# Fitting an antibody to a charged site on a DUF5753 protein

How can a binder grip a surface that mixes opposite charges with exposed backbone? Such a site calls for well-placed polar partners, because burying a charge or hydrogen-bonding group without one is costly. The target here is a DUF5753 domain-containing protein from Actinomadura, possibly a single domain of it, and the binder is an antibody Fv.

Target sequence: MSAATKTATAKTCPAWCAGDHADSADYRHHQGRGITPTFGLYASISWSEPLTATARAMDAGPKVFFKVGDGSLSLTAQQATDLAEVMEELERDDAAGLLRDMVARIERAS

Starting design: VH: QVQLQESGPGLVAPSQSLSITCTVSGFTRSYNIVNWVRQPPGKGLEWLGMISNDGQTAYNSALKSRLSISKDNSKSQVFLKMNSLHTDDTARYYCARRTNRGFTYWGQGTTVTVSS VL: DIVLTQSPASLSASVGETVTITCRASGNIGDNLAWYQQKQGKSPQLLVYYVDFLADGVPSRFSGSGSGTQYSLKINSLQPDDFGSYYCQHYGDISTFGGGTKLEIK

The two are predicted to dock like this:
Amino acid sequence: MSAATKTATAKTCPAWCAGDHADSADYRHHQGRGITPTFGLYASISWSEPLTATARAMDAGPKVFFKVGDGSLSLTAQQATDLAEVMEELERDDAAGLLRDMVARIERAS
Amino acid sequence: QVQLQESGPGLVAPSQSLSITCTVSGFTRSYNIVNWVRQPPGKGLEWLGMISNDGQTAYNSALKSRLSISKDNSKSQVFLKMNSLHTDDTARYYCARRTNRGFTYWGQGTTVTVSS
Amino acid sequence: DIVLTQSPASLSASVGETVTITCRASGNIGDNLAWYQQKQGKSPQLLVYYVDFLADGVPSRFSGSGSGTQYSLKINSLQPDDFGSYYCQHYGDISTFGGGTKLEIK
């Protein structure tokens, strides 16, 4: 059990983090509160912060959890940006805008 | 680009019906959710209801028995109807366009006075 | 139904001061929370969305935050142009506004 579970209040969270961490020896799991606009859309951000050198070698960074209708995806910031471009081509500016706003939220916190 | 303008009757007698038109320009195909909000003199904002691009509606639960929202896409117009008016319905009525970020565009509002 | 309890109902402060307005939700609304500024005789204007994103053109002396079901709008270094009314809003399928805070500049 990492010391981060008991001392998490002293560690820096990303600004989007709700502060309710689920820690393991190798990771601190950050979870943002979700955004649920009408239209069957949802997004949230999560990050498994590496606490060891081995975990840092595997770190893919924060992820956007994105739902549209019944479908869901877990996306890197780059994948969310790429999907936003596809959504713009499909004239789904609402979905594209949500994805781009989540990427901006990730980038602001880093 | 996005503009909203309300047009209403000004003065209406109690027990009659209110009809207000919101004319919207600069619509996008997927961001066409229009909301109605009112503000009695000296008081706060009260959400009344909305209509989505697909024609789905939702209403303030306290008022829904008296409210109806509809639209005419060919004229880019959204309509608010409120039945059985009371003097407490005197307010400035706004239409606003909602995006994922909230109510990002507002009309200037139209004042409706309910009085004998 | 979600109720937003906004406080204080009115507030007086001097130019240059820092003020905080709060908004408490009766249930979980996540980050679907916005703040609006309304100047006398004008339509409301979006100020903050997603709890802490500034709308376009809003000065950086404004900031939003949230923890649990409590949300705050902070205004640093008040300017004469900041007086007016402020509203928090939850915007889901059904929307609701807080009761408002009238900010008067001394």
């Amino acid at each position: 059990m990492s010391a981060a579970t008991k001392t998490a209040t002293a560690k820096t969270c990303p600004a989007w983090c709700a502060g309710d961490h689920a820690d393991s020896a190798d990771y601190r799991h950050h979870q943002g509160r979700g955004i649920t606009p009408t239209f069957g859309l949802y997004a949230s951000i999560s990050w498994s912060e590496p606490l060891t050198a081995t975990a840092r070698a595997m770190d893919a960074g924060p992820k956007v959890f994105f739902k549209v209708g019944d479908g869901s995806l877990s996306l890197t910031a780059q994948q969310a940006t790429d999907l936003a471009e596809v959504m713009e081509e499909l004239e789904r500016d609402d979905a594209a805008g949500l994805l781009r706003d989540m990427v901006a939220r990730i980038e602001r916190a880093s | 680009q996005v503009q909203l303008q309300e047009s209403g009757p000004g003065l209406v007698a109690p027990s009659q019906s209110l009809s207000i038109t919101c004319t919207v320009s600069g619509f996008t195909r997927s961001y066409n959710i229009v909301n109605w909000v009112r503000q009695p003199p000296g008081k706060g904002l009260e959400w009344l209801g909305m209509i989505s691009n697909d024609g789905q509606t939702a209403y303030n639960s306290a008022l829904k028995s008296r409210l109806s929202i509809s639209k005419d896409n060919s004229k880019s117009q959204v309509f608010l109807k409120m039945n059985s008016l009371h003097t407490d319905d005197t307010a400035r009525y706004y239409c606003a366009r909602r995006t994922n970020r909230g109510f990002t565009y507002w009309g200037q509002g139209t004042t409706v006075t309910v009085s004998s | 139904d979600i109720v937003l309890t906004q406080s204080p109902a009115s507030l007086s402060a001097s130019v240059g001061e820092t003020v905080t307005i709060t908004c408490r939700a009766s249930g979980n609304i996540g980050d679907n929370l916005a703040w609006y500024q309304q100047k006398q005789g004008k339509s409301p204007q979006l100020l903050v969305y997603y709890v802490d994103f500034l709308a376009d053109g809003v000065p950086s002396r404004f900031s939003g935050s949230g923890s649990g079901t409590q949300y705050s709008l902070k205004i640093n270094s008040l300017q004469p142009d900041d007086f007016g009314s402020y509203y928090c809003q939850h915007y889901g399928d059904i929307s609701t506004f807080g009761g408002g805070t009238k900010l008067e500049i001394k």

All structures and binding effects described here are computed, not measured. Numbering runs sequentially along each chain, without an antibody numbering scheme, and binder residues are marked heavy or light. Each round alters the template, the best design so far.

At the start, light Asp31 and Asp52 form salt bridges with target arginines, while light Asn32 hydrogen-bonds to the backbone of target Thr36. Heavy Arg29 and Arg101 pair with the target's Glu91 and Asp101, respectively.

## 1. What do heavy S30T and V34Y do?

Together they are expected to hurt. In CDR-H1, heavy Ser30 grazes target Asp93, and threonine merely grazes target Glu91 instead. Heavy position 34 has no lasting contact either way. Heavy Asn100 and light Tyr50 each lose a hydrogen bond, so the added bulk may act indirectly.

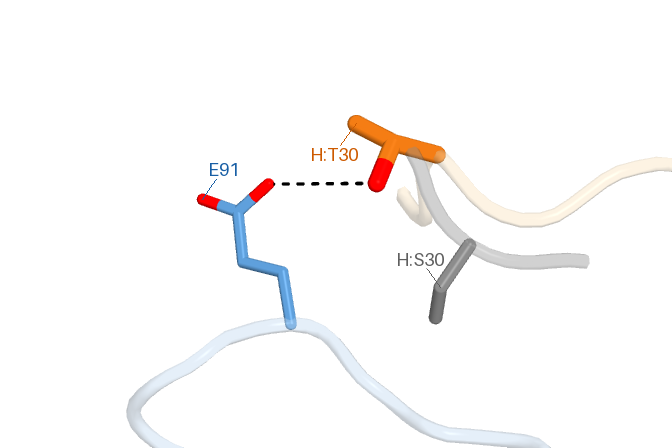
Heavy S30T near target Glu91, with the old binder laid onto the new pose, the old side chain gray, the new one orange and target residues blue. The close-ups each come from a single predicted structure, whose polar contacts are dashed; the text counts only contacts that most of the models share.

## 2. How does heavy Q56R fare?

It underperforms in silico. Neither side chain holds a contact from this CDR-H2 position, but the pose shifts. Despite some new contacts, light Asp31 loses its salt bridge to target Arg105 and its backbone bond to target Gly34, which may explain the decline.

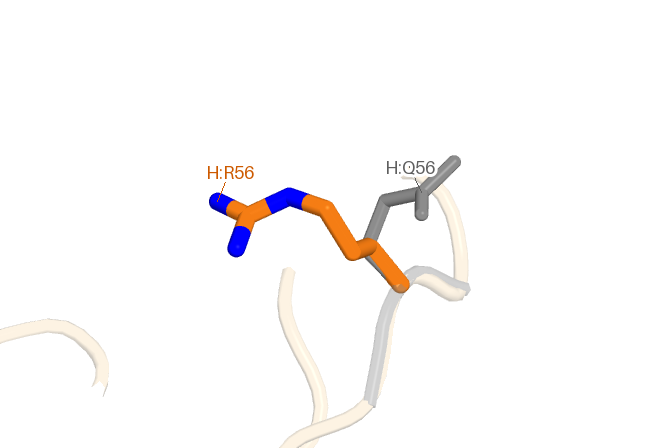
Heavy Q56R, with the old binder laid onto the new pose and no target residue close enough to draw.

## 3. What comes of heavy R98Q with light G30E?

The pair is predicted to improve binding and enters the template. Both original residues only brush the target. Now heavy Gln98 in CDR-H3 hydrogen-bonds to the backbone of target Pro37, and light Glu30 in CDR-L1 bonds to the backbone of target Gly34 and rests against it. Exposed loop backbone plausibly suits these polar side chains, though the credit cannot be divided.

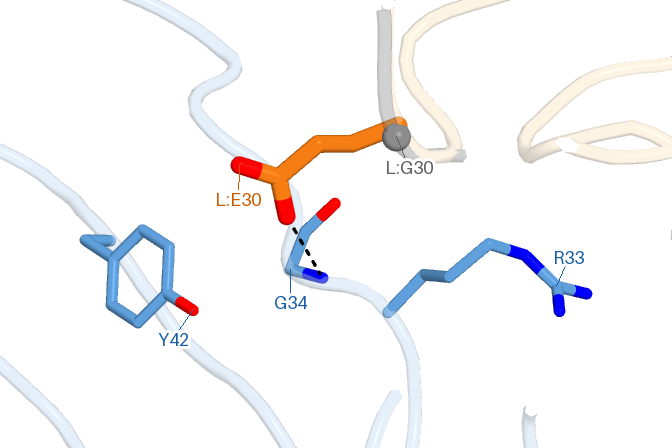
Light G30E beside target Arg33, Gly34 and Tyr42.

## 4. What is the effect of light Y50M?

Predicted binding is stronger, and the change is carried forward. In CDR-L2, the tyrosine lies against the target's Ile35, Asp101 and Met102 and hydrogen-bonds to Asp101. Methionine gives up that bond and lies against the target's Ile35, Asp101 and Arg105, keeping the backbone's bond to Arg105. A flexible, nonpolar chain may fit better between target loop and helix than a rigid ring.

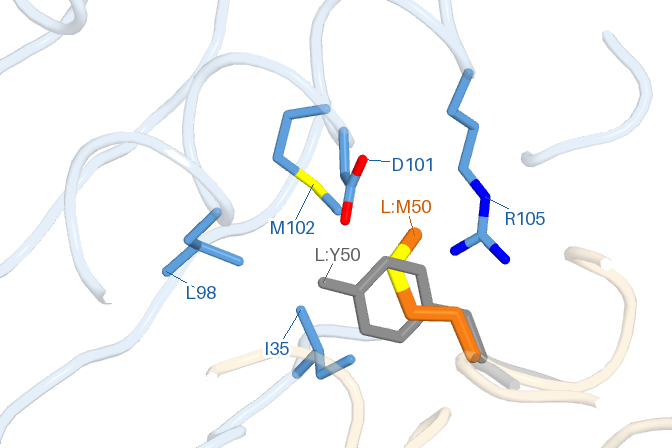
Light Y50M among target Ile35, Leu98, Asp101, Met102 and Arg105.

## 5. What happens with light E30D and Y91G?

They are strongly disfavored by the calculation, which finds no reliable pose. In the template, light Glu30 hydrogen-bonds to target Thr36, and light Tyr91 in CDR-L3 leans on target Pro37. Aspartate shortens the reach, while glycine removes the side chain and loosens the backbone. Either could be responsible.

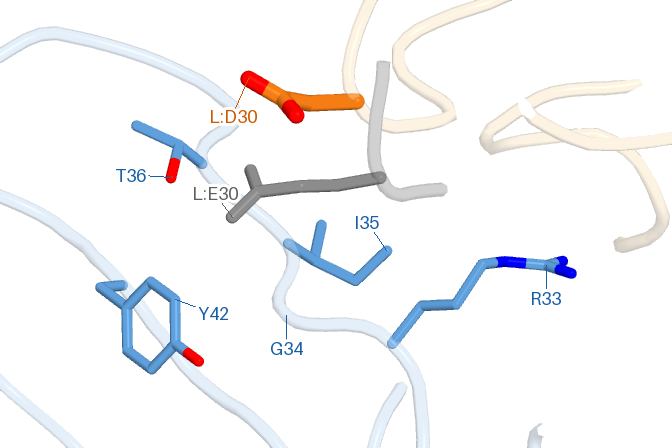
Light E30D near target Arg33, Gly34, Ile35, Thr36 and Tyr42.

## 6. What does light G92Y do?

Predicted binding is much weaker. The CDR-L3 glycine skims target Thr36 to Thr38. Tyrosine presses against target Thr36, but heavy Gln98 loses its contact with target Thr38. The ring may crowd the target loop, or the CDR may need glycine's backbone freedom.

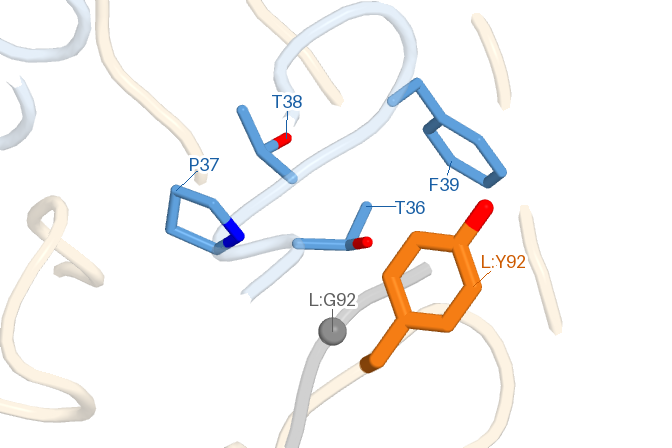
Light G92Y beside target Thr36, Pro37, Thr38 and Phe39.

## 7. How does light Y91V compare?

Predicted binding is about the same, so the template stays. Valine only brushes target Pro37, where tyrosine sat firmly, while light Glu30 regains a bond to the backbone of target Gly34. The aromatic ring seems dispensable here.

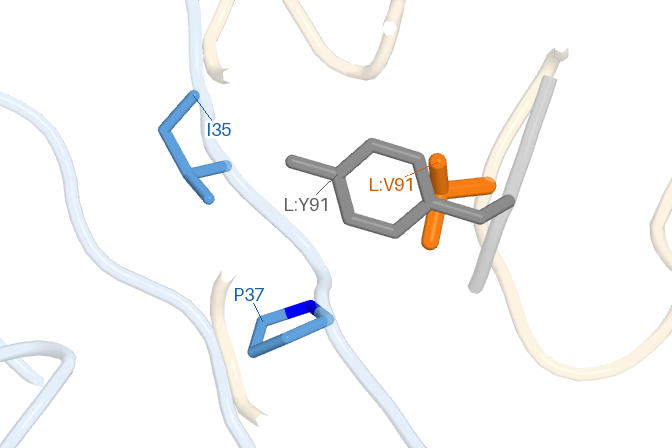
Light Y91V near target Ile35 and Pro37.

## 8. And heavy I33V?

It makes little difference in silico and is not kept. This CDR-H1 isoleucine rests on target Thr38, which valine, one carbon smaller, scarcely reaches. That contact may be minor, or offset by new packing from light Phe53 and Tyr91.

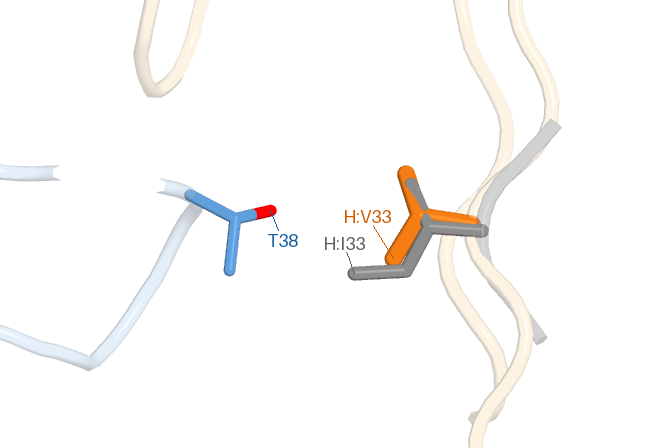
Heavy I33V next to target Thr38.

## 9. What follows from light D31S and F53L?

They are predicted to impair binding severely, and no dependable pose emerges. In the template, light Asp31 bridges target Arg33 and Arg105, while light Phe53 covers the target helix at Ala104, Arg105 and Arg108. Serine lacks the charge and leucine the flat face that suits arginine, so either loss could matter.

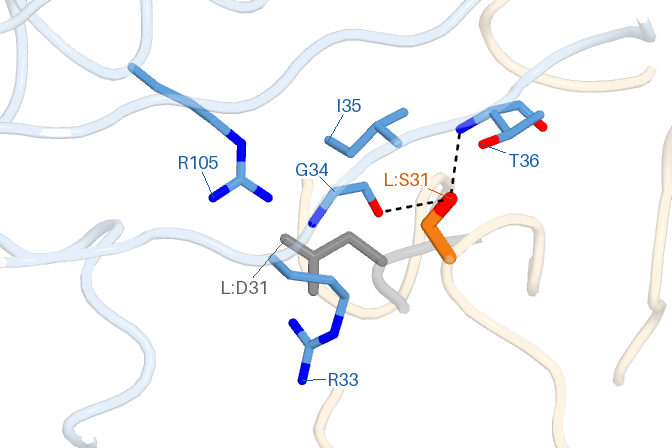
Light D31S among target Arg33, Gly34, Ile35, Thr36 and Arg105.

## 10. Does light E30Y alter the prediction?

The calculation rates it about level, and glutamate stays. The contacts with target Gly34 and Thr36 give way to a bond from the tyrosine's backbone to target Arg33, which light Tyr71 also engages. A negative charge appears optional at this position.

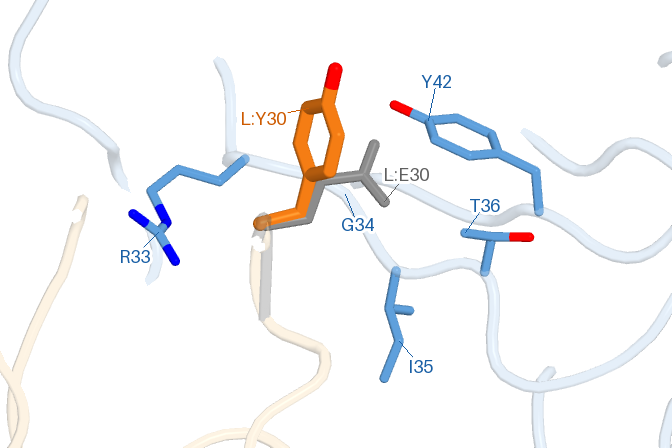
Light E30Y near target Arg33, Gly34, Ile35, Thr36 and Tyr42.

## 11. What about light D52G with Y91R?

This pair is expected to hurt badly, leaving the pose uncertain. Glycine removes the carboxylate with which light Asp52 pairs with target Arg105 and Arg108. Arginine puts a charge where light Tyr91 meets the nonpolar target Pro37. Both are plausible causes.

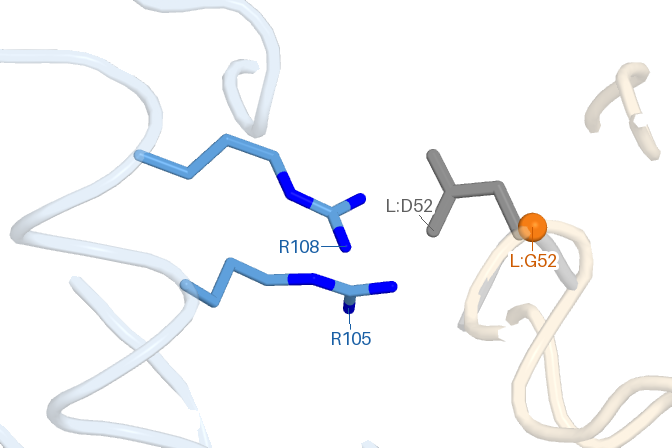
Light D52G near target Arg105 and Arg108, with the variant laid onto the earlier design's pose.

## 12. How do heavy R29H and light D31S fare?

They underperform by a wide margin in silico. Heavy His29 still touches target Glu91 and bonds to its backbone, but lacks arginine's salt bridge to target Asp93. Light Ser31 keeps the backbone bond to target Gly34, yet offers only a hydrogen bond to target Arg105 in place of its salt bridges. Losing charge pairing on both chains probably explains the drop.

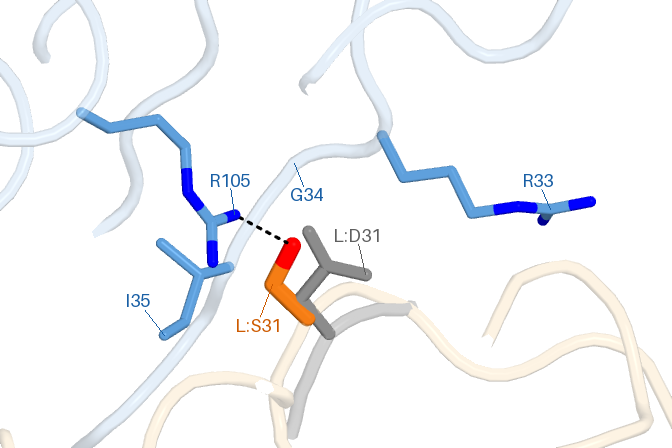
Light D31S beside target Arg33, Gly34, Ile35 and Arg105.

## 13. What results from heavy Q98Y and light N32V?

Predicted binding is far weaker. Heavy Tyr98 retains the bond to the backbone of target Pro37 and adds packing there. Light Val32, lacking asparagine's amide, loses the bond to the backbone of target Thr36 and all steady contact. Heavy Asn100 also loses its bonds to the target helix. Valine is a natural suspect, but the tyrosine may contribute.

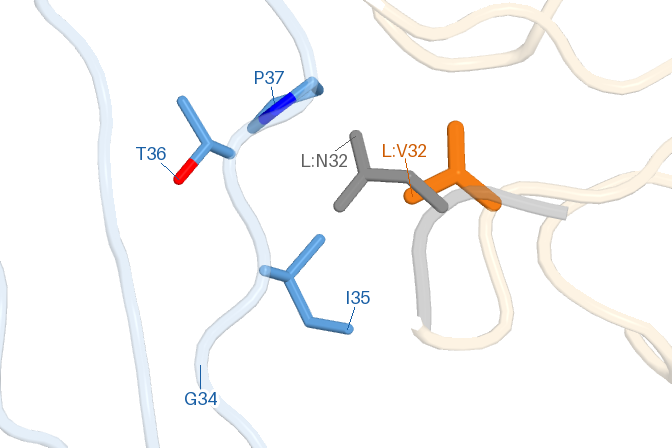
Light N32V near target Gly34, Ile35, Thr36 and Pro37.

## 14. What do heavy I33Y and N100G bring?

The calculation disfavors them. Heavy Tyr33 extends its contact from target Thr38 to Phe39. In CDR-H3, however, glycine gives up heavy Asn100's hydrogen bonds to target Asp101 and the Gly97 backbone, along with its close packing. That loss may outweigh the added aromatic contact.

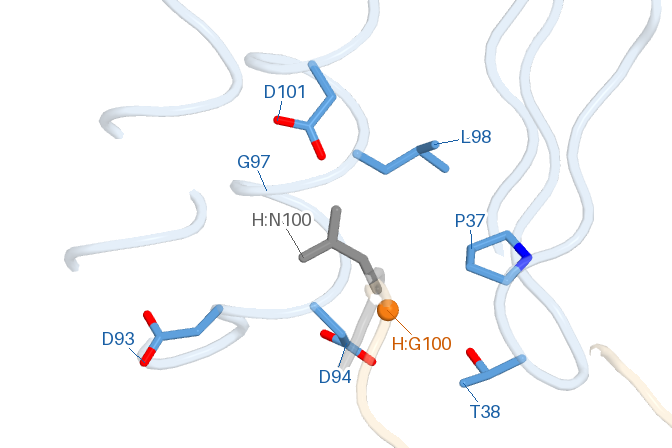
Heavy N100G among target Pro37, Thr38, Asp93, Asp94, Gly97, Leu98 and Asp101.

## 15. Where do light D31I and G92D lead?

They are expected to hurt greatly, with no trustworthy pose. Isoleucine cannot reproduce light Asp31's salt bridges to target Arg33 and Arg105. Aspartate adds bulk and charge at light 92, where tyrosine also fared poorly, so both changes are suspect.

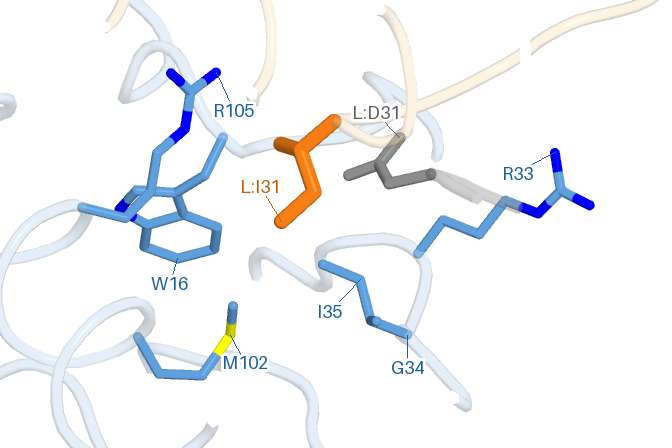
Light D31I near target Trp16, Arg33, Gly34, Ile35, Met102 and Arg105.

## 16. How does heavy Q56R fare alongside heavy F103M?

The combination outperforms the template in silico and replaces it. Heavy Gln56 now rests on target Phe39, and arginine instead hydrogen-bonds to target Thr38. Heavy position 103 has no lasting target contact before or after. Light Gly68 and Tyr71 gain bonds to target Arg33, while heavy Gln98 loses its contacts. Since Q56R alone was disfavored in round 2, the gain may depend on F103M or on the changes adopted in between.

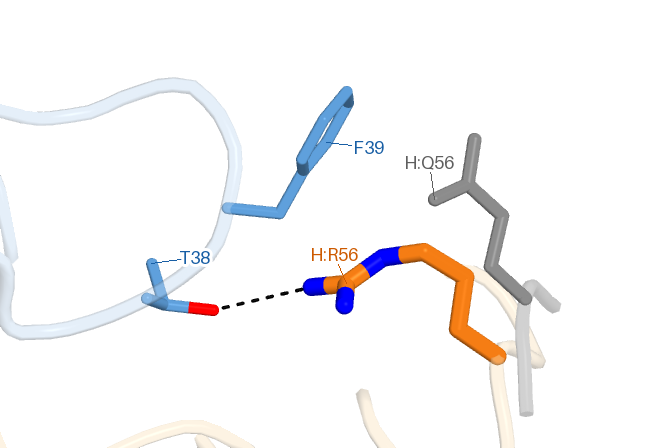
Heavy Q56R beside target Thr38 and Phe39.

## Which design comes out best?

The round 16 design does, carrying heavy Q56R, R98Q and F103M with light G30E and Y50M. Its predicted binding is far stronger than that of the starting design, and its interface is modelled with confidence.

Final design: VH: QVQLQESGPGLVAPSQSLSITCTVSGFTRSYNIVNWVRQPPGKGLEWLGMISNDGRTAYNSALKSRLSISKDNSKSQVFLKMNSLHTDDTARYYCARQTNRGMTYWGQGTTVTVSS VL: DIVLTQSPASLSASVGETVTITCRASGNIEDNLAWYQQKQGKSPQLLVYMVDFLADGVPSRFSGSGSGTQYSLKINSLQPDDFGSYYCQHYGDISTFGGGTKLEIK

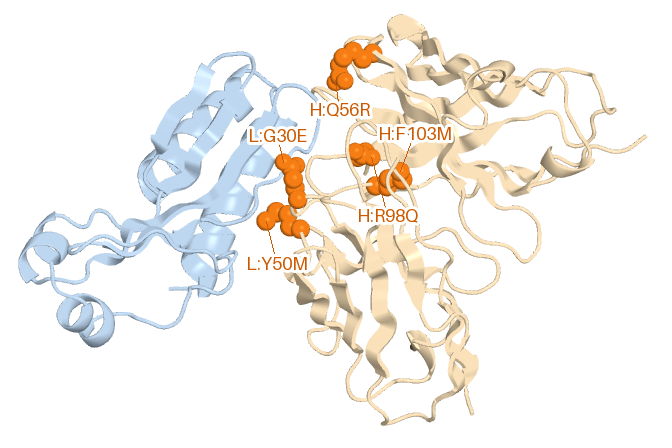
The whole final complex, with the target pale blue, the binder pale orange and side chains that differ from the start as orange spheres.

## What does this target want from a binder?

The predictions favor complementary charges: aspartates at light 31 and 52 for the target's Arg33, Arg105 and Arg108, and arginines at heavy 29 and 101 for its Asp93 and Asp101. They also favor amides at light 32 and heavy 100 for exposed target backbone, and a flat ring at light 53 against the helix. These preferences are inferred, since those positions changed only in pairs or, for heavy 101, not at all.

Single changes give firmer guidance: methionine is preferred to tyrosine at light 50, and glycine to tyrosine at light 92. Light 30 accepts glutamate or tyrosine, light 91 tyrosine or valine, and heavy 33 isoleucine or valine. Arginine at heavy 56 depends on context. The predictions argue against removing salt bridges, stripping the amides that bond to target backbone, or crowding the target loop from light 92.